# Side-chain preferences at a nanobody interface with a DUF6247 family protein

The target is a DUF6247 family protein from Streptosporangiaceae, and the sequence used here may be a single domain of it.

Target sequence: MTAEPHDLIGVRTPEQIVESLKIDRTPRDIRACLPPADREYFDRDYRQAMVKATEELDLAPVNALLAHWWHVARMKATRGV

Starting binder, a 126-residue nanobody: DVQLVESGGGLVQAGGSLRVSCAASGRIFLVVYMGWFRQAPGKEREFVAAIRNFLGPTYYADSVKGRFTISRDSAKNTVYLQMNSLKPEDTAVYYCAASLTHREDIVRRPSAYNYWGQGTQVTVSS

Predicted starting complex, target first:
């Protein structure tokens, strides 16, 4: 049995993950595509970015962070970076 | 993949100030930490400062706290090290480094960094 995604989502192939990320780039979608070890770092970063965005009334920090984690999720799904 | 180019080194008198810069290019959207290390002749490369790319925090070696400030200009993909109250013992080649790790507990270790610049010489005269 291949390693499952680390919540209640079934096992997805790299191609399914990459295709999903072309369409759905919400924080939830990106997080679901990350290995469990990375999700804790994602969650901490996301909380901090939302605090900063709230303080500054500017979503730029959140958008930059999500772009970073999107690239991380895609890289880990393809396993070759 | 990631290219790092330092600039701004030079000769400065003790008590003076100097700012070094590190311009990053290439596949920089995977970079999590940017750091500064330094190496004096006959010594091992030592940690100076680091910054997490998107949302500080910053980290400093005890020997530079209160005197050095690391900062980042995300629009220019450039990291700066402002060095104030310089001492002769700050004389070294300063290296910029970039890490893909999200682990903050190892950011002081050179082994955590995947990419390195060629270094810029900082010399502090008595």
């Amino acid at each position: 049995m291949t390693a499952e995604p680390h919540d209640l989502i079934g096992v997805r192939t790299p191609e399914q993950i990459v295709e999903s990320l072309k369409i759905d780039r919400t924080p939830r979608d990106i997080r679901a595509c990350l290995p469990p070890a990375d999700r804790e770092y994602f969650d901490r970063d996301y909380r901090q970015a939302m605090v900063k965005a709230t303080e500054e009334l500017d979503l730029a920090p959140v958008n930059a962070l999500l772009a970073h984690w999107w690239h991380v999720a895609r890289m880990k799904a393809t396993r070759g970076v | 993949d990631v290219q790092l180019v330092e600039s701004g080194g030079g000769l400065v008198q003790a008590g003076g100030s100097l700012r070094v810069s590190c311009a990053a290019s290439g596949r920089i959207f995977l970079v999590v930490y940017m750091g500064w290390f330094r190496q004096a002749p006959g010594k091992e490369r030592e940690f100076v400062a680091a910054i997490r790319n998107f949302l500080g925090p910053t980290y400093y070696a005890d020997s530079v706290k209160g005197r050095f400030t690391i900062s980042r200009d995300s629009a220019k993909n450039t990291v700066y090290l402002q060095m104030n109250s310089l001492k002769p013992e700050d004389t070294a080649v300063y290296y910029c480094a970039a890490s893909l790790t999200h682990r903050e507990d190892i950011v002081r270790r050179p082994s955590a960094y995947n990419y390195w610049g060629q270094g810029t010489q900082v010399t502090v005269s008595s």

The site is helical, with one stretch running from target Tyr41 to Lys52 and another from Ala64 to Met75. Numbering is sequential along each chain and follows no antibody scheme. All structures and effects described here are computed, and none is measured.

In the starting binder, Phe29 and Leu30 of CDR1 lie against target His71. In CDR2, Phe54 and Leu55 pack on the helices, while Arg52 sits by target Arg44 and Asp45. CDR3 places His102 among aromatic target residues and pairs Glu104 with target Arg44. Every mutation is in the binder, and each mutant is built on and compared with the baseline, the best design up to that point.

## Contacts around target His68

Where Leu30Ile and His102Tyr are made together, predicted affinity falls sharply. In the baseline, binder Leu30 rests on target His71, Val72 and Met75, while His102 fits against target Tyr41, Trp69 and Val72 and hydrogen-bonds to His68. The mutant has no reliable pose. Tyrosine may be too long for the histidine's niche, although the pair does not separate the two mutations.

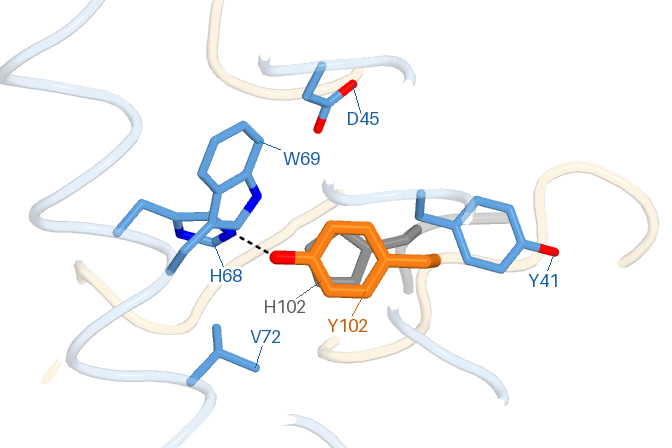
His102Tyr beside target Tyr41, His68 and Trp69, with the old side chain gray, the new one orange and target residues blue. Throughout, dashed lines are the polar contacts of just the one model drawn; only those that persist from model to model count as bonds in the text.

After Phe54Tyr and Glu104Asn, predicted binding improves, and both are carried forward. Binder Tyr54 keeps the ring's contact with target Ala64 and His68, though not Leu65. Asn104 gives up the salt bridge to target Arg44 and only grazes it. Elsewhere, binder His102 gains a backbone hydrogen bond to that arginine, and Leu55 leaves target Lys52. Neither mutation can be credited alone, but the salt bridge appears dispensable.

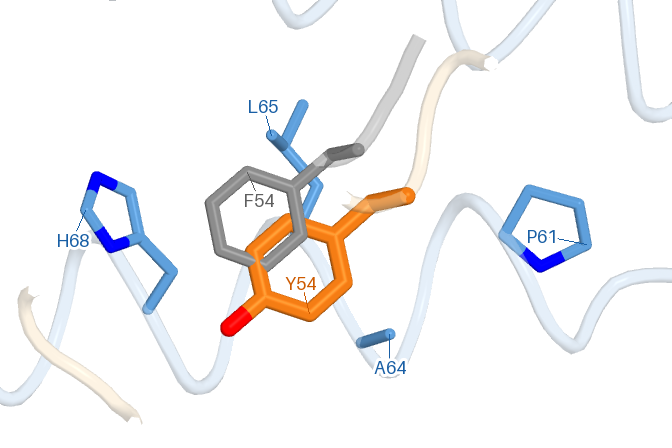
Phe54Tyr with target Ala64, Leu65 and His68.

With Leu30Ser and Tyr54Asn included, the binder is expected to trail the baseline badly. Small polar groups replace the leucine on target His71, Val72 and Met75 and the ring on target Ala64 and His68. No dependable pose emerges, plausibly because two loops lose nonpolar surface at once.

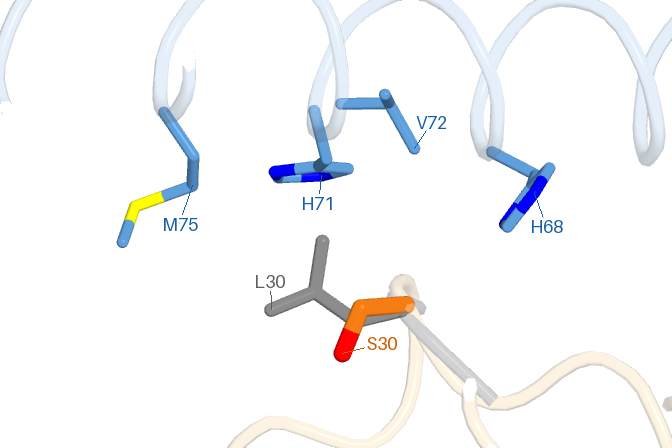
Leu30Ser, overlaid on the earlier pose, with target His71, Val72 and Met75.

## CDR2 near target Asp45

The effect of Arg52Asn is to raise predicted affinity, and it joins the baseline. Binder Arg52 forms a salt bridge with target Asp45, but also brings its positive charge close to target Arg44. Asn52 makes no lasting contact with the target. Relief of that repulsion, or of crowding by the long side chain, probably outweighs the lost bridge.

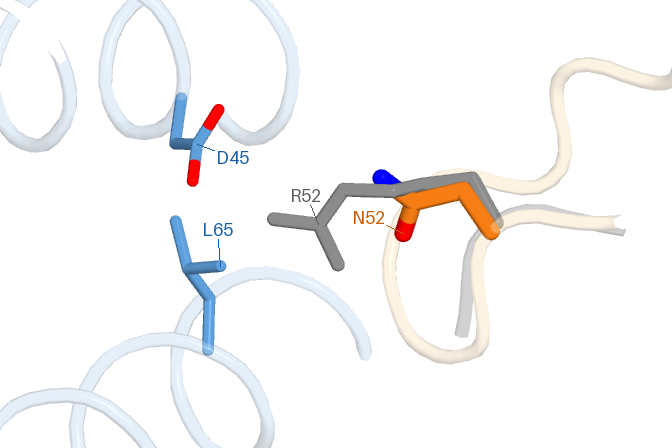
Arg52Asn with target Asp45 and Leu65.

Where Leu55Phe is made, modelled affinity slips. Binder Leu55 now lies on target Asp45, Gln48 and Ala49. Phenylalanine keeps the first two, exchanges Ala49 for Leu65 and adds a backbone hydrogen bond to target Lys52. These contacts do not account for the decline, though a rigid ring may fit the helix less comfortably.

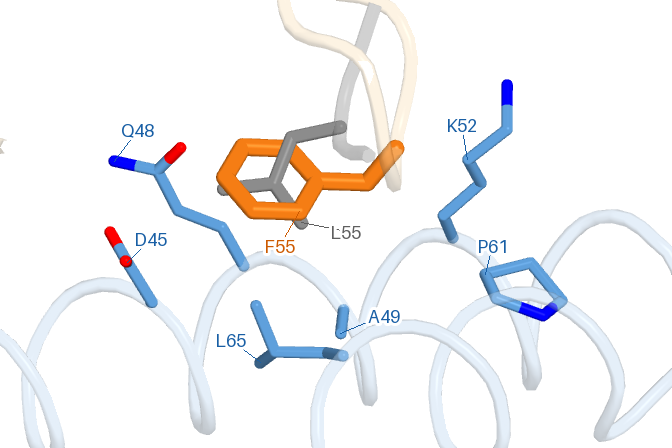
Leu55Phe among target Asp45, Gln48, Ala49, Lys52 and Leu65.

## The flanking loops, CDR1 and CDR3

Predicted binding after Phe29His and Val32His deteriorates. Like the phenylalanine, binder His29 packs on target His71 and bonds through its backbone to His68. Whereas Val32 only brushes target His68, His32 packs on it and hydrogen-bonds to target Asp45. The contacts look richer and leave the loss unexplained.

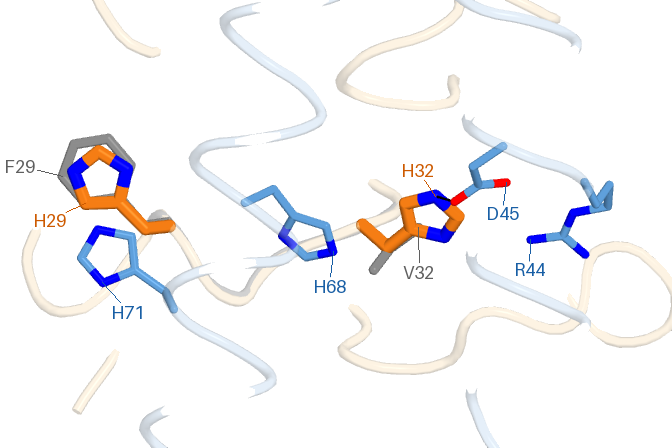
Phe29His and Val32His with target Arg44, Asp45, His68 and His71.

As long as Arg103Asp is included, the binder is predicted to fall far short of the baseline. Binder Arg103 packs on target Tyr41, and with aspartate the complex cannot be placed with confidence. Arginine's long chain and flat, cationic end suit an aromatic face, and a short carboxylate probably cannot replace them.

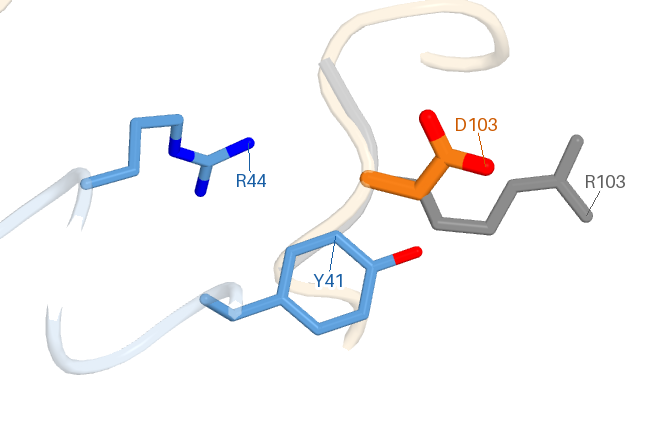
Arg103Asp, overlaid on the earlier pose, with target Tyr41 and Arg44.

## The CDR2 tip and its neighbours

Together, Arg27Asn and Tyr54Asn lower predicted affinity. Binder position 27 has no stable contact in either form. Tyr54, which in this baseline covers target Ala64, Leu65 and His68, gives way to an asparagine that reaches only His68. Binder Leu55 picks up target Leu65 and a backbone bond to Lys52, but apparently does not compensate. The lost ring is the likelier cause, although it is not isolated.

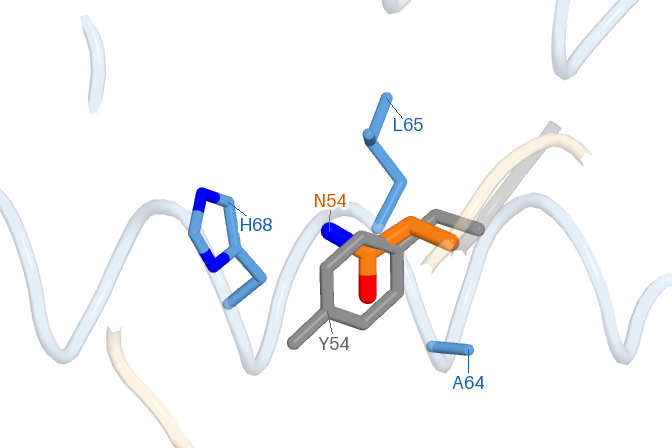
Tyr54Asn with target Ala64, Leu65 and His68.

Where Val31Ile and Tyr54Phe are combined, computed affinity declines. Either residue at binder position 31 just skims target His68, and either ring at 54 covers target Ala64, Leu65 and His68. The contacts offer no explanation, and the cost could lie in the added bulk or the missing hydroxyl.

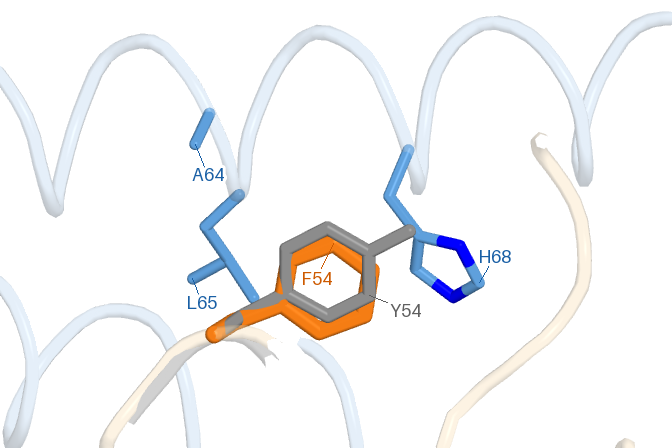
Tyr54Phe against target Ala64, Leu65 and His68.

Predicted binding after Tyr54Phe and Leu55Gly remains comparable, and the baseline stands. The ring keeps its partners, while glycine gives up the leucine's packing and only skirts target Gln48, Lys52 and Pro61. Binder Leu30 also loses target His71 and Val72. With this ring beside it, position 55 seems able to do without a side chain.

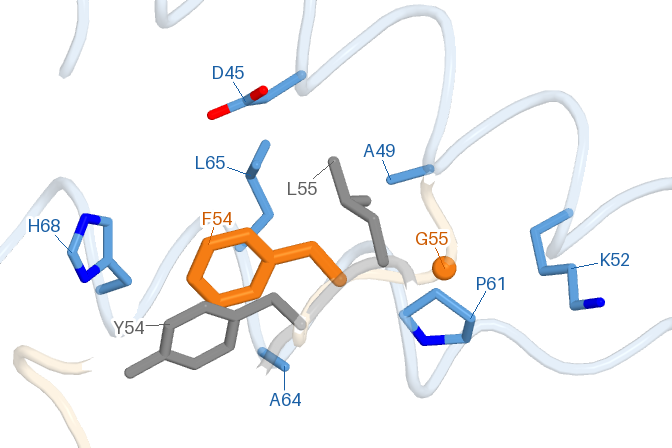
Tyr54Phe and Leu55Gly with target Asp45, Ala49, Lys52, Ala64, Leu65 and His68.

With Pro57Asn included, the binder is expected to outbind the baseline, and the mutation is kept. Binder Pro57 has no persistent contact, whereas Asn57 hydrogen-bonds to target Gln48, and Tyr54 gains a bond to target Asp45. Two amides are natural partners, but removing proline may also free the loop to settle differently.

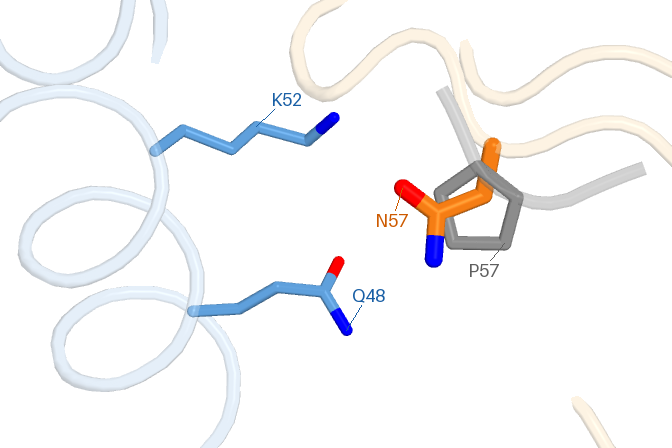
Pro57Asn with target Gln48 and Lys52.

## Polar and nonpolar contacts across the helices

The joint effect of Phe29Asp and Val32Tyr is to raise predicted affinity, and both enter the baseline. Binder Asp29 preserves the backbone bond to target His68 and the packing on His71, and adds a hydrogen bond to His71. Tyr32 reaches much farther than valine, packing on target Asp45 and His68 and hydrogen-bonding to Arg44 and Asp45. Binder Tyr54 meanwhile loses its bond to that aspartate. Either mutation could supply the gain.

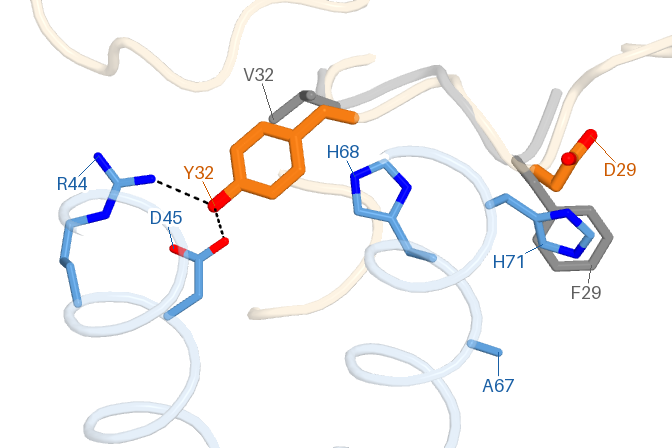
Phe29Asp and Val32Tyr with target Arg44, Asp45, His68 and His71.

Where Tyr54Asp and Leu55Gln are made, modelled affinity drops steeply. The CDR2 tip loses both its ring on target Ala64, Leu65 and His68 and its leucine on target Asp45, Gln48 and Ala49, and no reliable pose remains. A carboxylate is presumably costly to bury on this largely nonpolar patch near target Asp45.

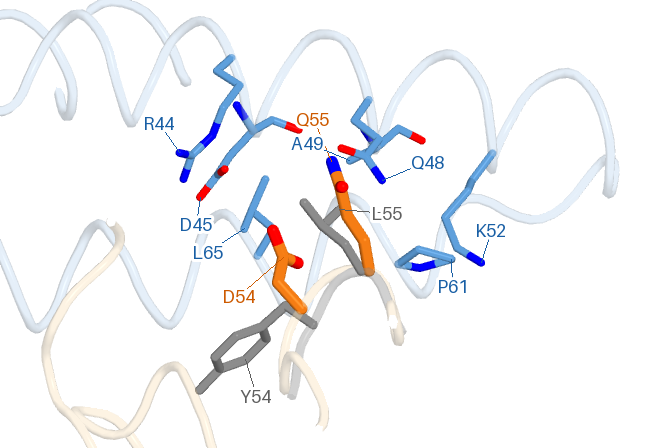
Tyr54Asp and Leu55Gln, overlaid on the earlier pose, with target Asp45, Gln48, Ala49 and Leu65.

Predicted binding after His102Asn and Asn104Asp deteriorates greatly. Binder Asn102 retains the histidine's hydrogen bonds to target Arg44 and His68 and its packing on Tyr41 and Trp69, but loses Val72. Binder Asp104 restores a salt bridge with target Arg44. The result suggests that polar bonds cannot replace the ring's fit, although an acid at 104 may itself be a liability.

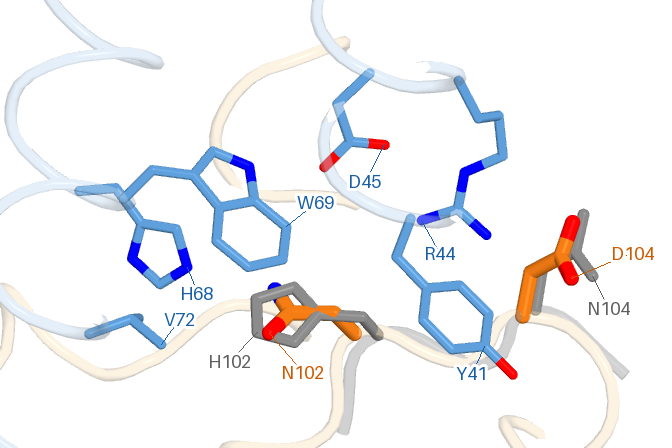
His102Asn and Asn104Asp with target Tyr41, Arg44, His68, Trp69 and Val72.

Carrying Leu30Ile and Asn57Tyr, the binder is expected to track the baseline closely, and neither is adopted. Binder Ile30 holds target His71 and Met75 but not Val72, while Tyr57 packs on target Gln48 in place of the hydrogen bond. That bond therefore seems replaceable. The tolerance of isoleucine here also points to His102Tyr as the likelier fault in the first mutant.

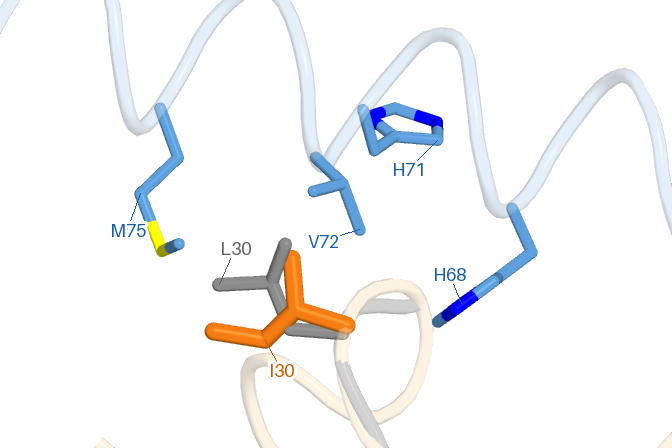
Leu30Ile with target His71, Val72 and Met75.

## CDR1 and the centre of the site

Together, Leu30Ala and Tyr32Ser leave predicted affinity about unchanged, and the baseline is retained. Binder Ala30 touches only target Met75, Ser32 scarcely meets target His68, and Asp29 loses its hydrogen bond to target His71. Binder Arg27 also approaches the like charge of target Arg79. Tyr54, however, now packs on and bonds to target Asp45, which may offset these losses. The two tyrosines seem able to take turns at this aspartate.

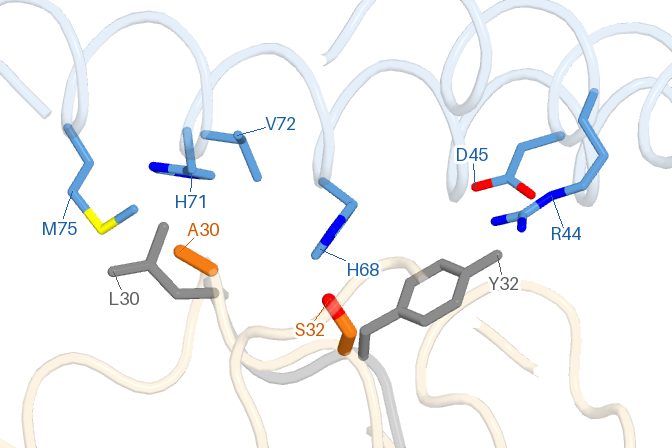
Leu30Ala and Tyr32Ser with target Arg44, Asp45, His68, His71 and Met75.

Where Tyr32Phe is made, predicted affinity is preserved, and tyrosine stays in the baseline. Binder Phe32 loses the hydrogen bonds to target Arg44 and Asp45, but still packs on Asp45 and His68 and adds Leu65. The hydroxyl's bonds appear to be worth little, or about as much as the extra packing.

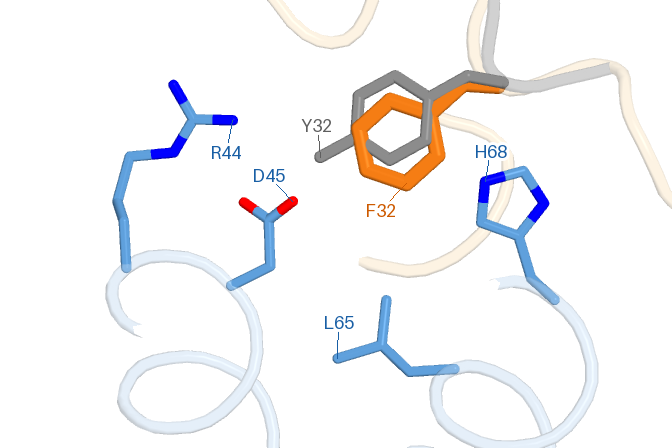
Tyr32Phe with target Arg44, Asp45, Leu65 and His68.

Modelled binding after Tyr32Leu and Leu55Arg worsens severely, and the pose becomes uncertain. The binder loses its ring on target Asp45 and His68, and an arginine replaces the leucine on target Asp45, Gln48 and Ala49. Since serine is tolerated at 32 in another pair, suspicion falls more on Arg55, which is bulky and would bring positive charge near target Lys52. The pair cannot confirm this.

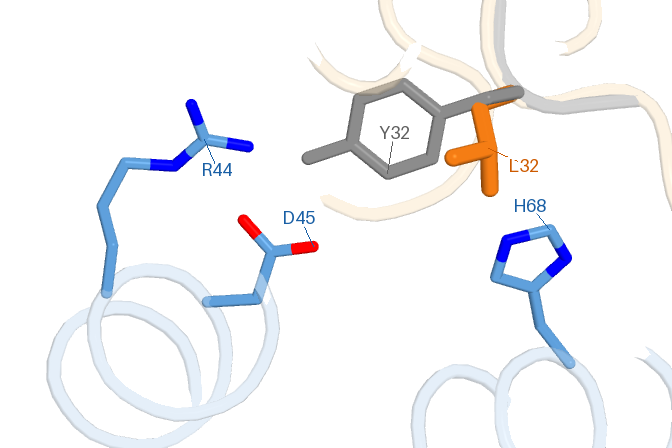
Tyr32Leu, overlaid on the earlier pose, with target Arg44, Asp45 and His68.

As long as His102Gly is included, the binder is predicted to underperform the baseline by a wide margin. Glycine gives up the histidine's packing and hydrogen bonds, making only glancing contact with target Tyr41, Asp45 and Trp69. The pose shifts: binder Tyr32 moves onto target Trp69, Asn52 bonds to target Asp45, and Asp29 loses its hold on target His68 and His71. This single mutation suggests that His102 anchors the whole arrangement.

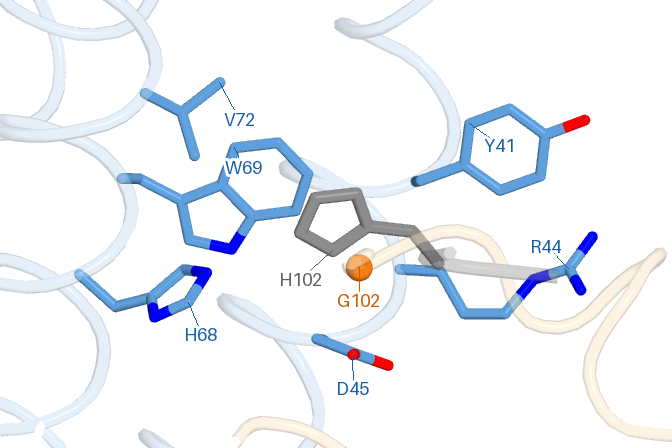
His102Gly with target Tyr41, Arg44, His68, Trp69 and Val72.

## What the target asks of a binder

The best design carries Phe29Asp, Val32Tyr, Arg52Asn, Phe54Tyr, Pro57Asn and Glu104Asn. It is predicted to bind far better than the starting nanobody, with a confidently modelled interface.

Final sequence: DVQLVESGGGLVQAGGSLRVSCAASGRIDLVYYMGWFRQAPGKEREFVAAINNYLGNTYYADSVKGRFTISRDSAKNTVYLQMNSLKPEDTAVYYCAASLTHRNDIVRRPSAYNYWGQGTQVTVSS

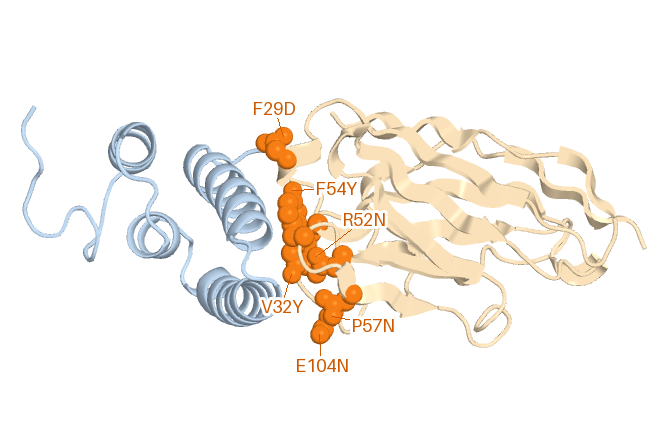
The final complex, with the target pale blue, the binder pale orange and the side chains that differ from the start as orange spheres.

The predictions favor an interface carried by binder positions 102, 103 and 54. Histidine suits 102, where it fits against target Tyr41, Trp69 and Val72 and bonds to His68, and every mutant replacing it fares much worse. Arginine suits 103, beside target Tyr41. Position 54 calls for an aromatic ring, with tyrosine the safer choice, over target Ala64, Leu65 and His68.

The surrounding positions appear more forgiving. The predictions favor neutral asparagine at binder 52 and 57, and accept it at 104. Aspartate at 29 works together with tyrosine at 32, where phenylalanine serves about equally well. Leucine suits 30 and 55, although some combinations tolerate smaller nonpolar residues or glycine, respectively.

They argue against small polar residues at binder 54, phenylalanine and probably arginine at 55, aspartate at 103, and a positive charge at 52 close to target Arg44. Salt bridges to target Arg44 or Asp45 bring no evident predicted advantage, and should not be bought at the expense of the packing at 54 and 102.